Designing a minibinder against soybean NRP-A

The target is the DCD domain of soybean NRP-A: ETIGGYIFVCNNDTMAENLQRQLFGLPPRYRDSVRTITPGLPIFLYNYSTHQLHGIFEAASFGGSNIDPTAWEDKKCPGESRFPAQVQVITRKVCEPLEEDSFRPILHHYDGPKFRLELSVPEALSLLDIFAN

The starting binder is: QRRRRQRRQLRRLRRMLQRARRRGKRRDIDEAERLFNDLWLELYDDDDAYNRLWRELKSIKRAFEQQ

Here is the predicted structure of the unmutated complex.
């Protein structure tokens, strides 16, 4: 079905590389859902070291596998990215990061700290509203 | 293999959390939280053991803050 947006994930060690490369990546298990990303889709970046959600980005490409295979390259397997489920991004608007308590209620949560990264249209619109405030 | 490594990391985290609860020291809590966070992308979204350890970490942090 049509998705409304997508959250990519980083930590304090990888966040600068995500932003410098303008390329976000996730582990292989996310390949199928990342492939549903189309250009223009709202994209967000969650940092699990700080528990903050960054945005607003948008997809500058279709989501795909190994768009840049050298990004986050696995040293044991040259030419293979540790995070091959990728999308190119551009910044739509530089906003203050959201604290987890403000955005967590919008998202679909599993029974723990994680939430679904693929956003429904209502979920994405709600996040956009919070960022605009 | 990968699943076996993940189980070992979860056991290590459990031990760190038990130590943090027993000693009540900020350093132990911070160390456990760092390992917990490092596993965020390693584990499936519905991993029951990881989710239980998340609740344990929250409980330990709350108890520490209430001292």
């Amino acid at each position: 079905e049509t998705i409304g947006g997508y959250i990519f994930v980083c930590n304090n060690d990888t966040m600068a590389e995500n932003l410098q490369r303008q390329l976000f990546g996730l582990p292989p298990r996310y390949r199928d859902s990342v492939r549903t990303i189309t250009p223009g889709l709202p994209i967000f970046l969650y940092n699990y070291s700080t528990h903050q959600l960054h945005g607003i980005f948008e997809a500058a490409s279709f989501g795909g596998s190994n768009i840049d295979p050298t990004a986050w390259e696995d040293k044991k397997c040259p030419g293979e990215s540790r995070f091959p489920a990728q999308v190119q991004v551009i910044t739509r608007k530089v906003c203050e990061p959201l604290e987890e308590d403000s955005f967590r209620p919008i998202l679909h949560h599993y029974d723990g700290p994680k939430f679904r990264l693929e956003l429904s249209v209502p979920e994405a619109l709600s996040l956009l509203d919070i960022f605009a405030n | 293999q990968r699943r076996r490594r993940q189980r070992r990391q979860l056991r290590r985290l459990r031990r760190m959390l038990q130590r943090a609860r027993r000693r009540g020291k900020r350093r132990d809590i911070d160390e456990a939280e760092r390992l917990f966070n490092d596993l965020w992308l390693e584990l499936y979204d519905d991993d029951d053991a990881y989710n239980r350890l998340w609740r344990e970490l929250k409980s330990i942090k709350r108890a520490f803050e209430q001292q």

All structures and binding effects here are predictions, and experiments might tell a different story.

1. We begin with two binder changes, p.Gln18Arg and p.Leu41Val. Gln18, in helix 1, has no lasting target contact; Leu41, in helix 2, rests against target Val9, Pro27 and Tyr48. Predicted binding is improved, and this becomes the working design. Val41 keeps those partners and adds target Phe83. The compact hydrophobic side chain may fit better, though Arg18 could contribute without touching the target.

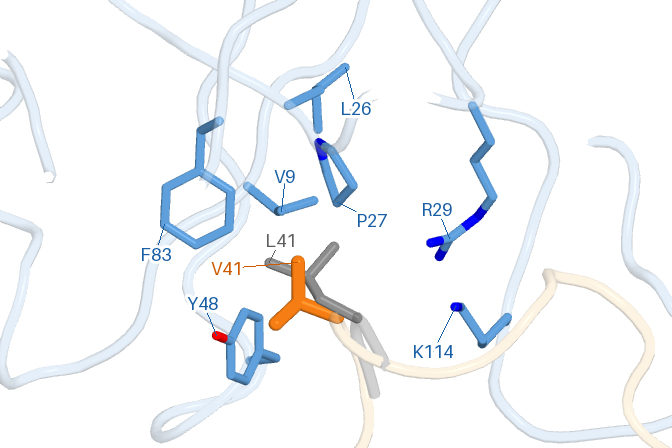
The p.Leu41Val change (old side chain gray, new orange) with target Val9, Pro27, Tyr48 and Phe83 (blue). The close-ups each come from a single predicted structure, whose polar contacts are dashed; a bond that most other predictions lack is treated as absent in the text.

2. Next, p.Val41Gln replaces that valine, and p.Tyr44Glu replaces a loop tyrosine lying against target Arg29. Computed binding goes down, so neither stays. Gln41 hydrogen-bonds to target Tyr48, and Glu44 forms a salt bridge with Arg29. These bonds may not repay the cost of putting a polar amide among hydrophobic neighbours.

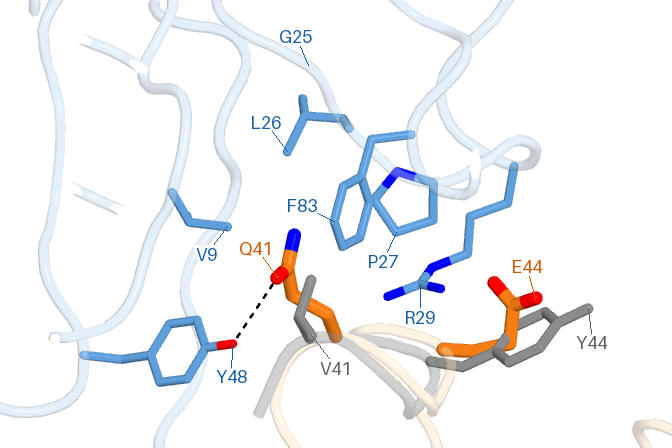
Changes p.Val41Gln and p.Tyr44Glu, with target Pro27, Arg29, Tyr48 and Phe83.

3. In helix 3 we try p.Tyr50Asp and p.Asn51Leu. Tyr50 touches target Pro113 and Lys114; Asn51 touches target Gly112 and hydrogen-bonds to the Asp111 backbone. The predicted loss is large, and both are dropped. The binder can no longer be placed reliably, perhaps because aspartate lacks the ring and leucine the bonding amide.

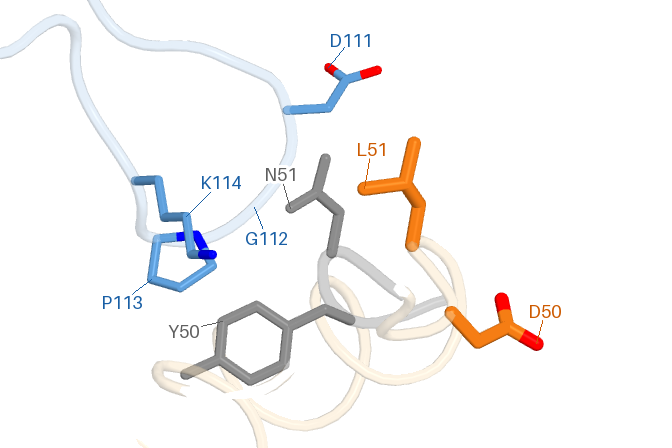
Changes p.Tyr50Asp and p.Asn51Leu, with target Asp111 through Lys114.

4. This step combines p.Asp30Asn, p.Trp40Tyr and p.Phe64Ala. Only Trp40, in helix 2, steadily touches the target, at Val9, Tyr46, Tyr48, Lys114 and Phe115. The modelled interface deteriorates, and the working design stands. Tyr40 misses Val9 and Phe115, while binder Val41 and Leu43 lose backbone hydrogen bonds to target Arg29. The smaller ring could be responsible, but so could the other changes, acting through the binder's fold.

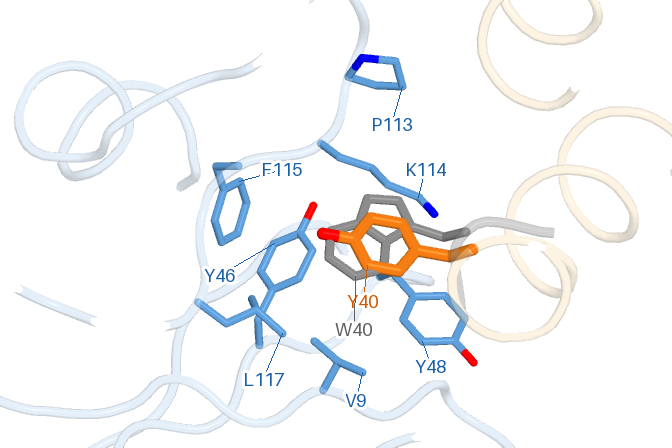
The p.Trp40Tyr change, with target Val9, Tyr46, Tyr48, Lys114 and Phe115.

5. Now p.Trp40Tyr comes with p.Asn37Asp and p.Ala49Glu. Asn37, in helix 2, touches target Tyr48 and hydrogen-bonds to target His51; Ala49, in helix 3, has no regular partner. The trio comes out far behind in the prediction and is discarded. No dependable binding arrangement emerges, so contacts cannot tell us which change matters.

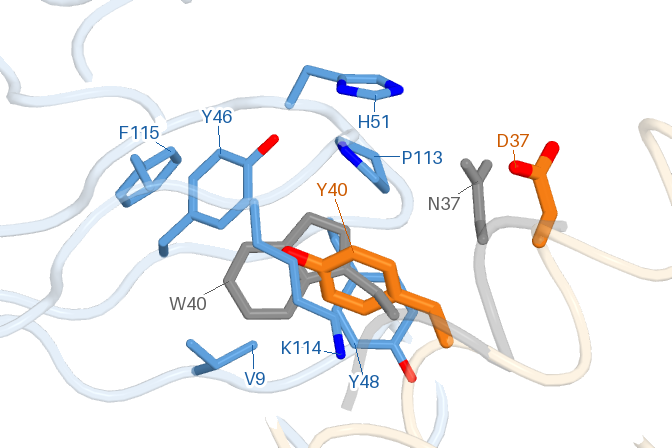
Changes p.Trp40Tyr and p.Asn37Asp, with target Tyr46, Tyr48, His51 and Lys114.

6. Here p.Asn37Asp joins p.Leu43Met, at a loop residue whose backbone hydrogen-bonds to target Arg29 and Lys114. Predicted binding is essentially unchanged, and neither is adopted. Asp37 still touches target Tyr48 and bonds to His51. Met43 keeps both backbone bonds, which probably explains why that swap is tolerated.

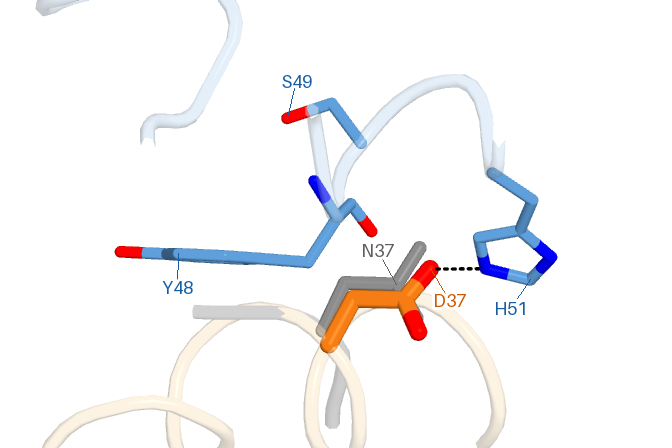
The p.Asn37Asp change, with target Tyr48, Ser49 and His51.

7. We pair p.Leu35Tyr, at a helix 2 position without steady target contact, with p.Trp40Tyr, replacing the broadly packed tryptophan. The result is a predicted gain, and both enter the working design. Tyr40 retains target Tyr48 and Lys114, including its backbone bond to the lysine, while Tyr35 finds no partner. The contacts do not explain the gain. Given steps 4 and 5, the outcome with Tyr40 seems to depend on the accompanying changes.

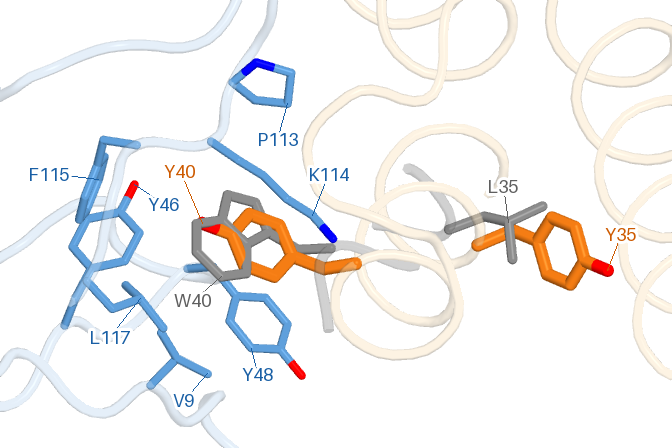
Changes p.Trp40Tyr and p.Leu35Tyr, with target Tyr46, Tyr48 and Lys114.

8. Now come p.Asn37Asp and p.Val41Gln. Both old residues lean on target Tyr48, and Val41 also meets target Phe83. Computed binding goes down sharply, so we keep neither. The binder's placement becomes uncertain; plausibly, a new charge and a new amide together make this aromatic patch costly to cover.

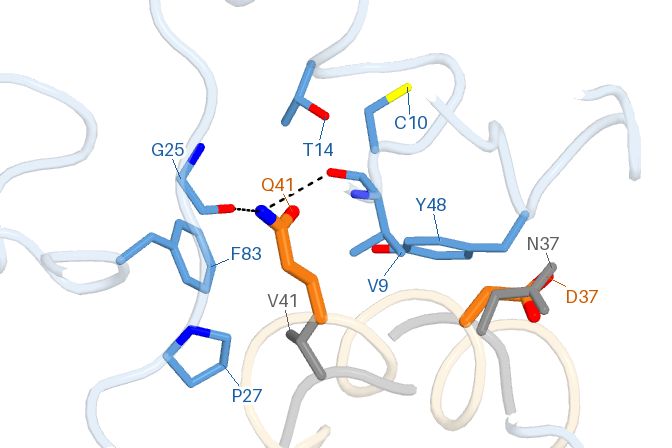
Changes p.Val41Gln and p.Asn37Asp, with target Val9, Pro27, Tyr48 and Phe83.

9. The next changes are p.Glu33Gln, p.Asn37Asp and p.Phe64Ala. Glu33 grazes target His51, Asn37 touches target Tyr48, and Phe64, in helix 3, lies outside the interface. Predicted binding is reduced, and the set is dropped. Asp37 gains a hydrogen bond to His51, but binder Val41 loses target Phe83. Both steps removing Phe64 lose ground, suggesting it may support the fold.

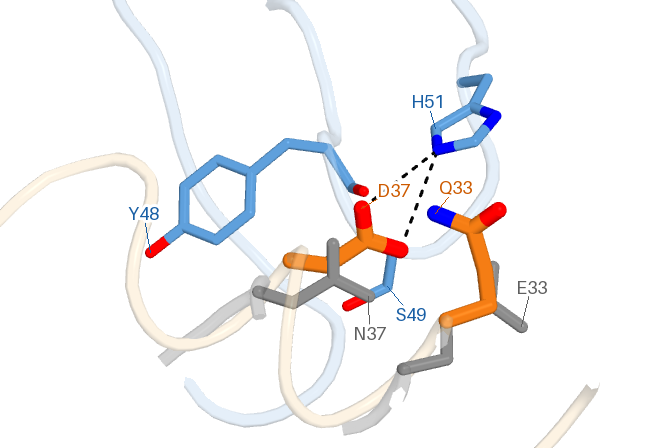
Changes p.Asn37Asp and p.Glu33Gln, with target Tyr48, Ser49 and His51.

10. We try p.Arg18Glu, off the interface, with p.Val41Gln, where valine meets target Tyr48 and Phe83. This pair comes out behind in the prediction and is set aside. Gln41 actually reaches further, adding target Val9 and Pro27. Yet every variant carrying it fares worse, so hydrophobic character may matter more than reach, although glutamine is never tested alone.

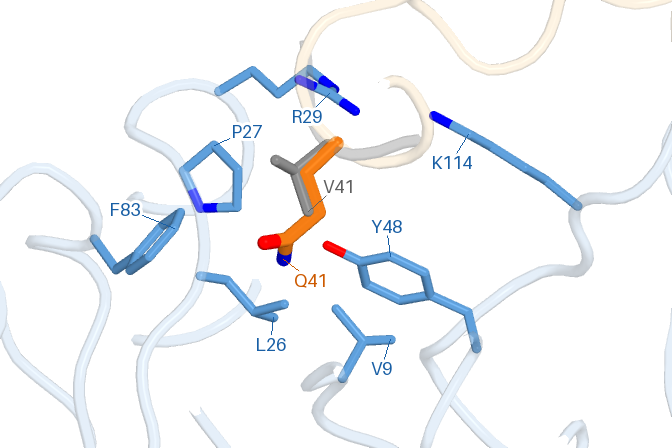
The p.Val41Gln change, with target Val9, Pro27, Tyr48 and Phe83.

11. This step brings p.Met16Leu, p.Arg34Gln and p.Tyr44Glu. Of the old residues, only Tyr44 consistently touches the target, at Arg29. The modelled interface improves, and all three join the working design. Glu44 only brushes target Arg29 and Lys114, and the others remain out of contact. A more negative binder may suit these basic residues, but no single change can take the credit.

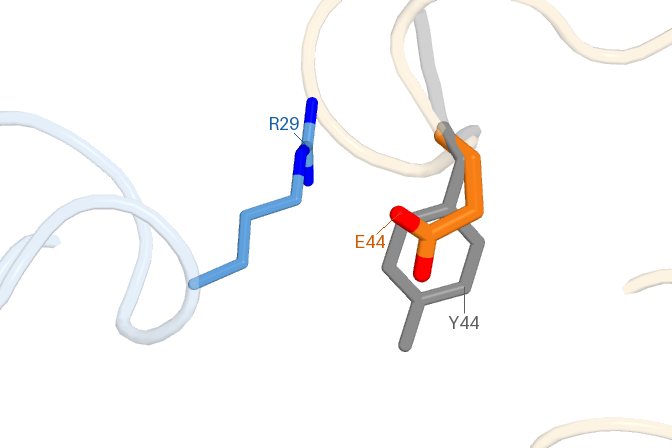
The p.Tyr44Glu change, with target Arg29.

12. Next are p.Leu43Glu and p.Tyr50Leu. Leu43 bonds through its backbone to target Arg29 and Lys114; Tyr50 lies against target Pro113 and Lys114. Predicted binding is greatly reduced, and both are rejected. There is no trustworthy complex to inspect. As in step 3, losing the ring is a plausible cause, though a charge at binder position 43 could also disturb the loop.

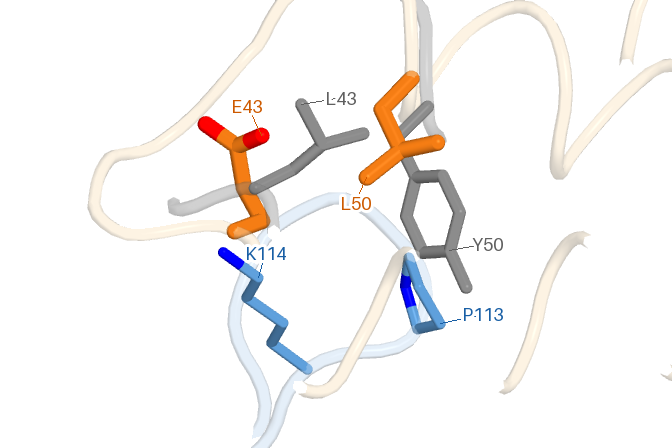
Changes p.Leu43Glu and p.Tyr50Leu, with target Pro113 and Lys114.

13. Consider p.Asp46His and p.Asn51Lys. Asp46, in the loop, touches target Tyr110, and both old residues hydrogen-bond to the backbone of target Asp111. A large predicted loss follows, leaving the working design as it is. Lys51 forms a salt bridge with Asp111, but both backbone bonds vanish, as does binder Asp45's salt bridge with target Arg29. The new charge pair apparently cannot replace them.

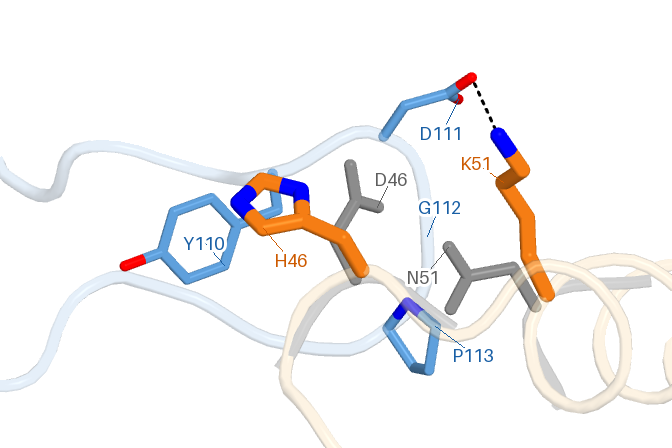
Changes p.Asn51Lys and p.Asp46His, with target Tyr110 through Pro113.

14. With p.Arg19Lys and p.Ala49Glu, we alter two helical residues lacking steady target contacts. Computed binding stays about level, and neither is retained. The new side chains also miss the target. Binder Asp45 gains a salt bridge with target Lys114 while Asp46 loses its hold on target Tyr110 and Asp111, shifts that may cancel.

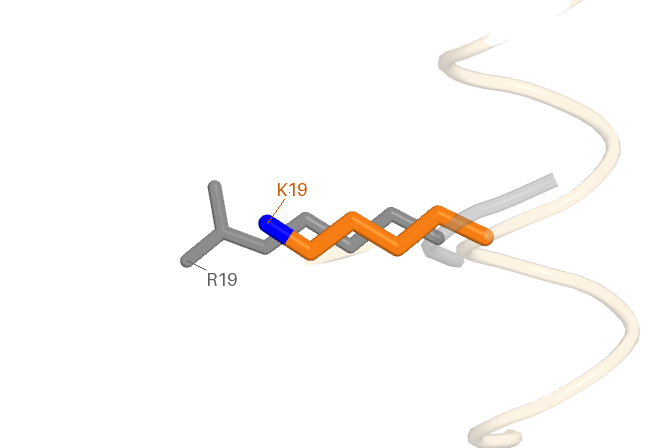
The p.Arg19Lys change, with no target residue near enough to draw.

The best design comes from step 11 and is far ahead of the start in predicted binding. It carries p.Met16Leu, p.Gln18Arg, p.Arg34Gln, p.Leu35Tyr, p.Trp40Tyr, p.Leu41Val and p.Tyr44Glu.

Its sequence is: QRRRRQRRQLRRLRRLLRRARRRGKRRDIDEAEQYFNDLYVELEDDDDAYNRLWRELKSIKRAFEQQ

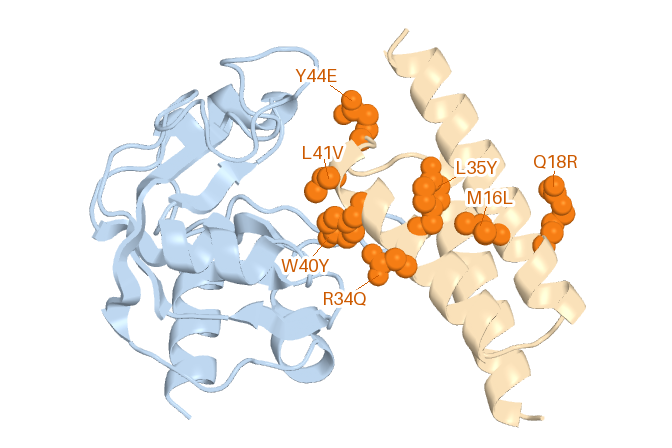
The final complex, with the target pale blue, the binder pale orange and changed side chains as orange spheres.

So what does this target want? On binder helix 2, the predictions favor an aromatic residue at 40, against target Tyr48 and Lys114, and a compact hydrophobic one at 41, against target Tyr48 and Phe83. In the binder's loop, they favor backbone hydrogen bonds from 43 and acidic side chains near target Arg29. Along target Tyr110 to Lys114, they favor aromatic packing from binder Tyr50 and Trp54, the latter never varied, and short polar residues at 46 and 51 that bond to the target backbone.

The predictions discourage glutamine at binder position 41, removing the rings at 50 or 64, and trading those backbone bonds for a salt bridge. Because every step combines changes, each preference remains an inference.